Recognition of a bacterial helical repeat protein by a nanobody

The helical face of this tetratricopeptide repeat protein from Stenotrophomonas posed a problem of mixed chemistry. Aliphatic and aromatic side chains lay among charges of both signs, and a partner could hardly cover the former without taking water away from the latter.

Target sequence: MDIRSAKLLLESGDLDGARKQLLEIVERDPSSERAWLLLVGLGFRTNDANLSLQALRQLEKIRPRDAFVVSGLVDCLIQLERYGEAKEVIRAFSDAAVPGTPAHDTVLQEHRRALQFINDRLEAAGKSSGSP

Starting nanobody: EVQLVESGGGLVQPGGSLRLSCAASGFTPGPNTYIGWVRRAPGKGEELVARIRIIDQLTYYADSVKGRFTISADISKNTAYLQMNSLRVEDTAVYYCARRAYSYALKRSTEIWGQGTLVTVSS

Every structure and binding effect described here was predicted by computation, and none was measured. Residues are numbered sequentially along each chain, not by an antibody scheme. All mutations were in the nanobody, and target residues are identified as such. Each step was compared with the current lead, initially the starting design, whose placement on the target was uncertain.

1. The combination of P31->L in CDR1 with A105->Y and R108->E in CDR3 ranked worse. It added bulk and reversed a charge, but neither design had a reliable binding geometry from which to read a cause.

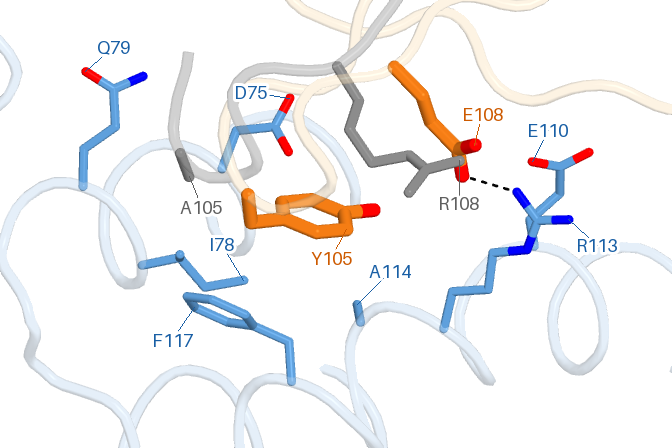
A105->Y and R108->E near target D75, I78, E110 and R113, with old side chains gray, new ones orange and target residues blue. In every panel, a dashed line is a polar contact in that particular model; the text goes by what most predictions agree on, which may be fewer bonds.

2. With T28->S, I55->P and Y104->F, one in each CDR, predicted binding was essentially unchanged. The nanobody's position remained undefined, and the mutations were not kept.

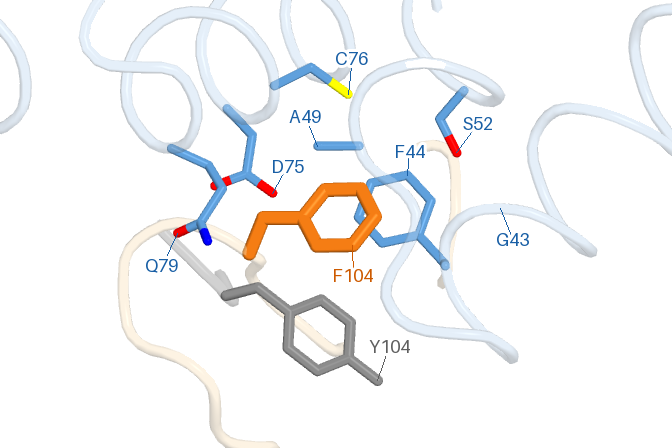
Y104->F beside target F44, D75 and Q79.

3. The calculation disfavored P31->S, I55->F and A105->H. Exchanging a rigid proline for serine in CDR1 and adding rings to the other two loops produced no credible arrangement of the complex.

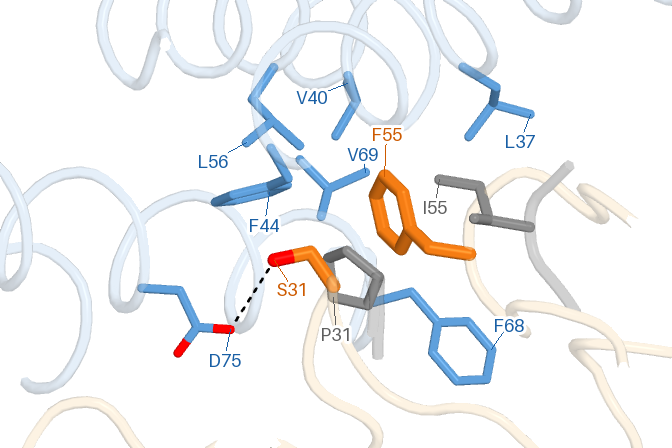
I55->F and P31->S with target V40, F44, F68 and D75.

4. F27->H in CDR1, together with D56->S and L58->E in CDR2, reduced predicted binding. Two nonpolar side chains became polar and a negative charge moved along the loop, but no dependable contacts showed which change mattered.

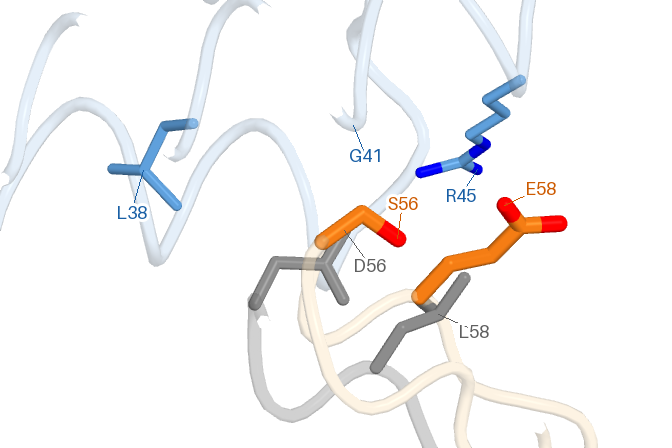
D56->S and L58->E near target L38, G41 and R45.

5. Made alone, A105->L ranked worse. All three larger residues tried so far at this CDR3 position had accompanied a setback, perhaps because space was limited, although the geometry was too doubtful to establish that.

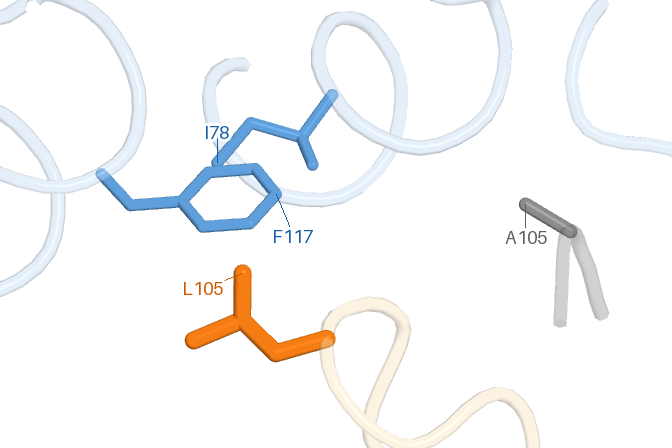
A105->L beside target I78 and F117, with the old binder superimposed on the new pose.

6. The pair D56->N and L106->G was predicted to destabilize the complex. It neutralized a CDR2 carboxylate and deleted a nonpolar CDR3 side chain, again without a trustworthy placement.

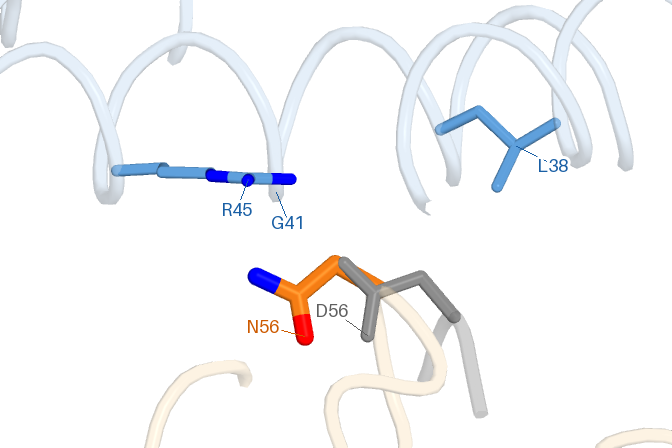
D56->N with target L38, G41 and R45.

7. The single mutation L58->Y was disfavored by the calculation. An aromatic ring in CDR2 left the binding mode unresolved, and the starting design remained the current lead.

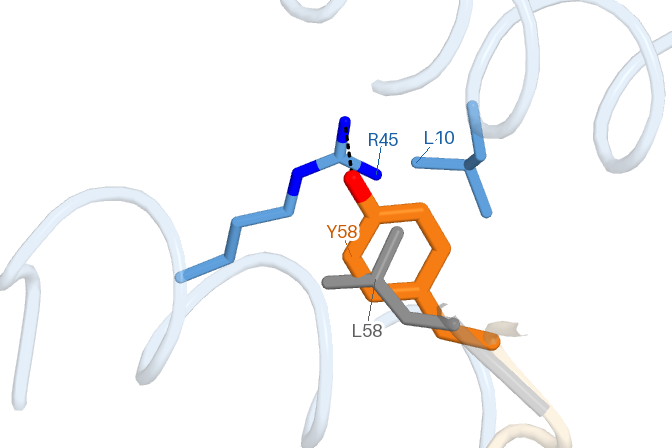
L58->Y near target L10 and R45.

8. With G30->I and N32->I in CDR1 and L58->I in CDR2, the modelled interface improved, and this variant became the current lead. The nanobody now occupied a defined position. Its I32 rested against target F44, I58 lay against target K7, L10, E11 and L38, and I30 only grazed target S71. Covering nonpolar surface plausibly helped, as might the stiffening of the loops by beta-branched residues, but the three contributions could not be separated.

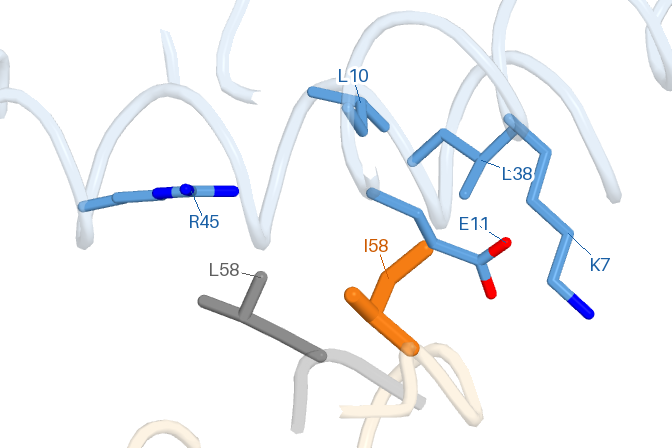
L58->I among target K7, L10, E11, L38 and R45.

9. Predicted binding was greatly reduced by T28->R and I55->M. In the current lead, T28 touched target E110 and I55 covered target V40 and F68, whereas the variant had no reliable placement. Arginine near a glutamate looked complementary and methionine was still nonpolar, but either long, flexible chain may have fitted less well than its compact predecessor.

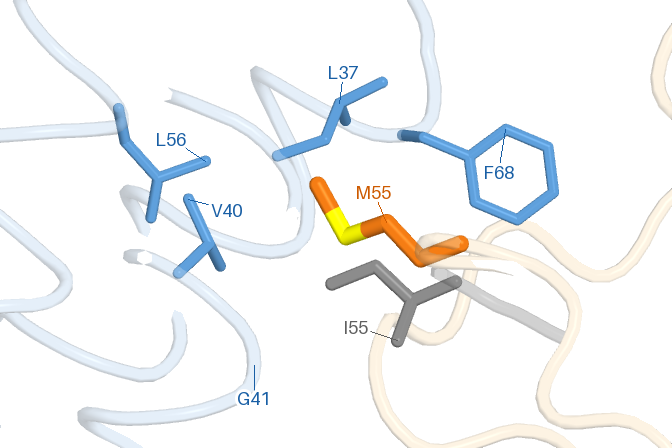
I55->M with target L37, V40 and F68.

10. R53->L in CDR2 was predicted to stabilize the complex greatly and was carried forward. The arginine had stood close to another positive charge, target R45, while leucine made only glancing contact with target G41 and R45. Relief of repulsion was therefore a likelier cause than leucine's own packing.

    The surroundings also adjusted. Nanobody D56 gained a salt bridge to target R45, I55 reached target F44, and P31 moved from target F44 to D75. The loss of hydrogen bonds from T59 to target E11 and from the Y104 backbone to target D75 did not outweigh the gain.

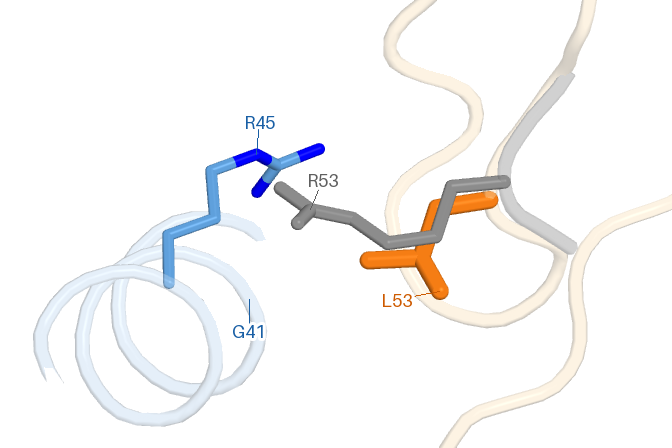
R53->L beside target G41 and R45.

11. The variant carrying I30->L and Y104->R ranked better and became the current lead. Whereas I30 had brushed target F68, L30 leaned on target E110. Y104 had made only light contact with target D75 and Q79. R104 hydrogen-bonded to the backbone of target F44, lay along target N47 and Q79, and bonded to target D75 through its own backbone. Nanobody P29 lost contact with target A67. Both new residues were more fully engaged, so neither could be given sole credit.

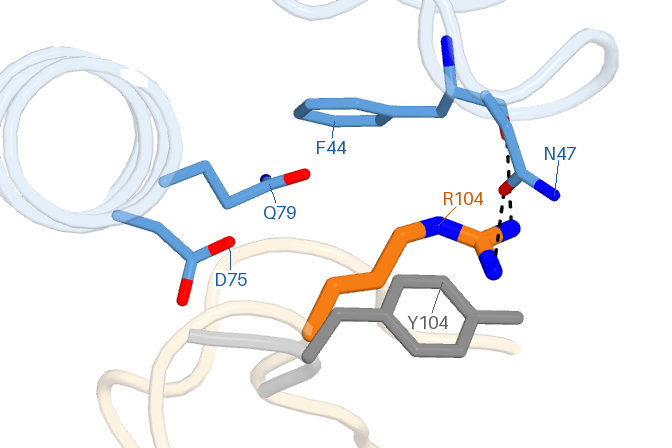
Y104->R with target F44, N47, D75 and Q79.

12. After F27->Y, P31->N and R104->H, the modelled interface deteriorated sharply, and the nanobody shifted. F27 had sat against target A67, F68 and A103, but Y27 lay by target I78, A114 and F117 and hydrogen-bonded to target D75. N31 traded proline's contacts with target S71, G72 and D75 for a hydrogen bond to that serine. H104 stayed by target Q79 and bonded to target E81, giving up arginine's hydrogen bonds.

    Although I55 gained target F68, P29 lost target S71 and V107, and L30 lost target E110. The new polar bonds apparently did not repay the displacement of CDR1.

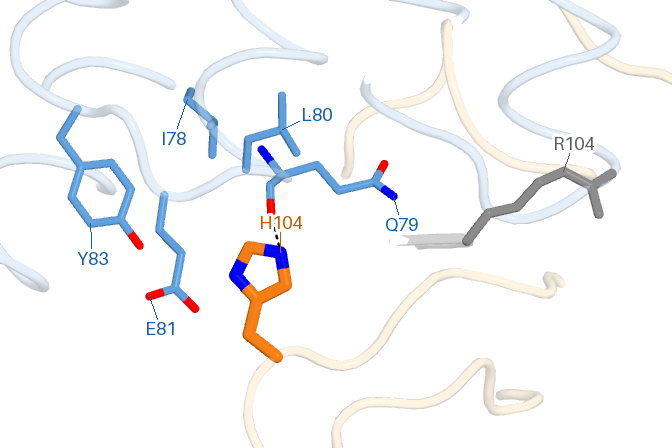
R104->H near target Q79 and E81, with the old binder superimposed on the new pose.

13. L53->F with R99->S ranked far worse, and the placement became uncertain. L53 had only skimmed target G41 and R45, and R99 in CDR3 had no persistent target partner, so lost contacts explained little. The ring may have crowded the site, or R99 may have supported its own loop.

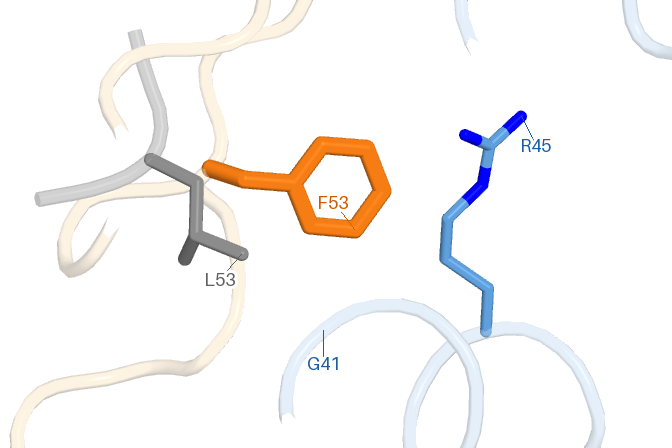
L53->F beside target G41 and R45.

14. The calculation strongly disfavored D56->R, S103->I and A105->T, and no dependable binding mode remained. D56 had paired with target R45, touched target L38 and G41, and made a backbone hydrogen bond to target R34. Arginine there plausibly replaced attraction with repulsion. In CDR3, isoleucine removed the S103 hydroxyl, a likely donor to target D75, while threonine added bulk where A105 had fitted against target D75 and I78. Any of these changes could have contributed.

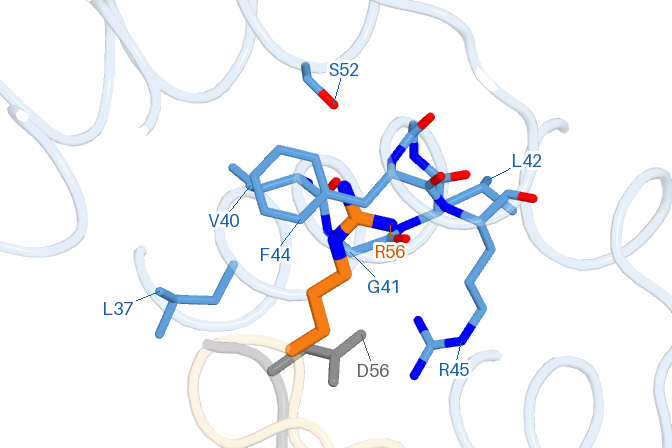
D56->R near target G41, F44 and R45, with the variant superimposed on the earlier design's pose.

15. R104->I and A105->G left predicted binding about the same and were not adopted. Both positions kept their backbone hydrogen bonds to target D75, and I104 still touched target Q79. Arginine's links to target F44 and N47 disappeared, while nanobody L106 took over alanine's contact with target I78. P29 and D56 lost contact with target E110 and G41, respectively. The result suggested that this stretch of CDR3 relied substantially on its main chain.

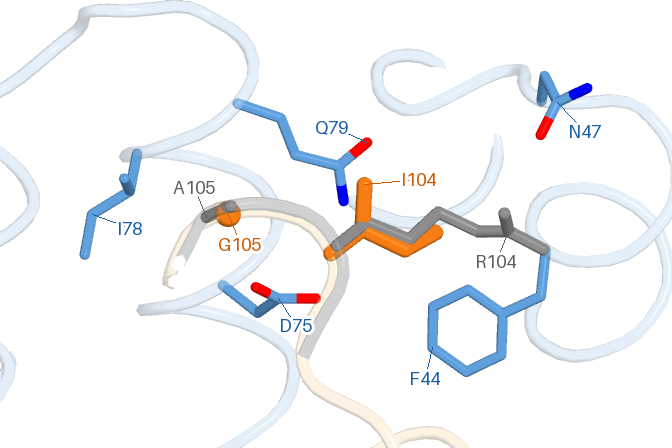
R104->I and A105->G with target F44, N47, D75, I78 and Q79.

16. On its own, I58->D was predicted to destabilize the complex severely. Isoleucine had spanned target K7, L10, E11, L38 and R45, whereas aspartate offered only a salt bridge to the last of these. That arginine already had a partner in the current lead, D56, and another ion pair probably could not pay for the lost packing and the desolvation of a carboxylate.

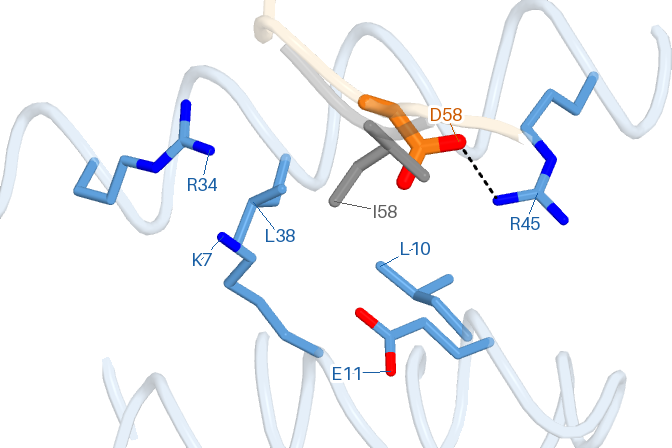
I58->D among target K7, L10, E11, L38 and R45.

17. The set L53->V, I54->L and S103->D ranked far worse, with no reliable placement. Valine shortened a residue at the edge of target G41 and R45, and leucine altered the branching where I54 had met target F68. Aspartate put a negative charge where S103 had hydrogen-bonded to target D75. Repulsion between the carboxylates was a reasonable explanation, but it was not tested in isolation.

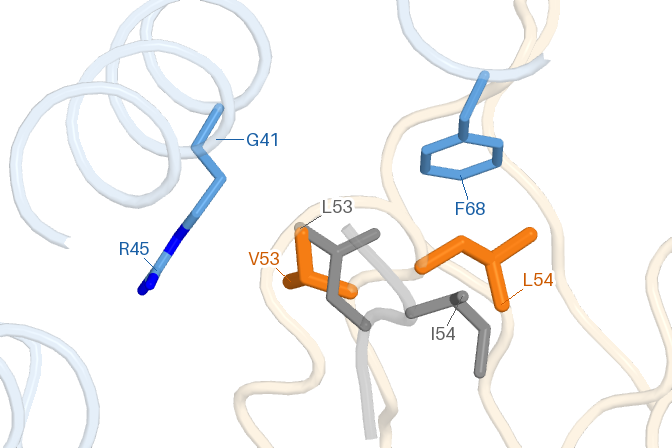
L53->V and I54->L with target G41, R45 and F68.

The best design was that of step 11, which ranked far better than the start and had a confidently predicted interface. Its net mutations were G30->L, N32->I, R53->L, L58->I and Y104->R.

Final nanobody: EVQLVESGGGLVQPGGSLRLSCAASGFTPLPITYIGWVRRAPGKGEELVARILIIDQITYYADSVKGRFTISADISKNTAYLQMNSLRVEDTAVYYCARRAYSRALKRSTEIWGQGTLVTVSS

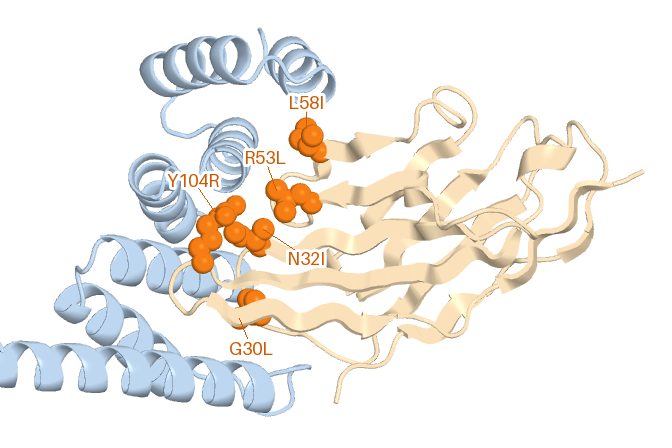
The whole final complex, with the target pale blue, the nanobody pale orange and side chains that differ from the start as orange spheres.

For this target, the predictions favored a largely nonpolar surface on CDR1 and CDR2. F27 and I54 met target F68, I32 and I55 met target F44, and I58 covered the patch around target L10 and L38. P29 and P31 lay against the helix bearing target S71, with L30 on target E110. Near target R45, the preferred arrangement was a neutral leucine at position 53, aspartate at 56 and isoleucine at 58. The choices at 53 and 58 had the firmest support, since single mutations tested them.

In CDR3, the predictions favored hydrogen bonds to target D75 from S103 and the backbone of residues 104 and 105, whose side chains allowed some variation. L106 covered target A114 and F117, and R108 paired with target E110 despite lying near target R113. The calculation disfavored a positive charge facing target R45 and the exchange of broad packing for a salt bridge. Less conclusively, it also disfavored an acid facing target D75, extra bulk at position 105, and more polar replacements for F27 and P31.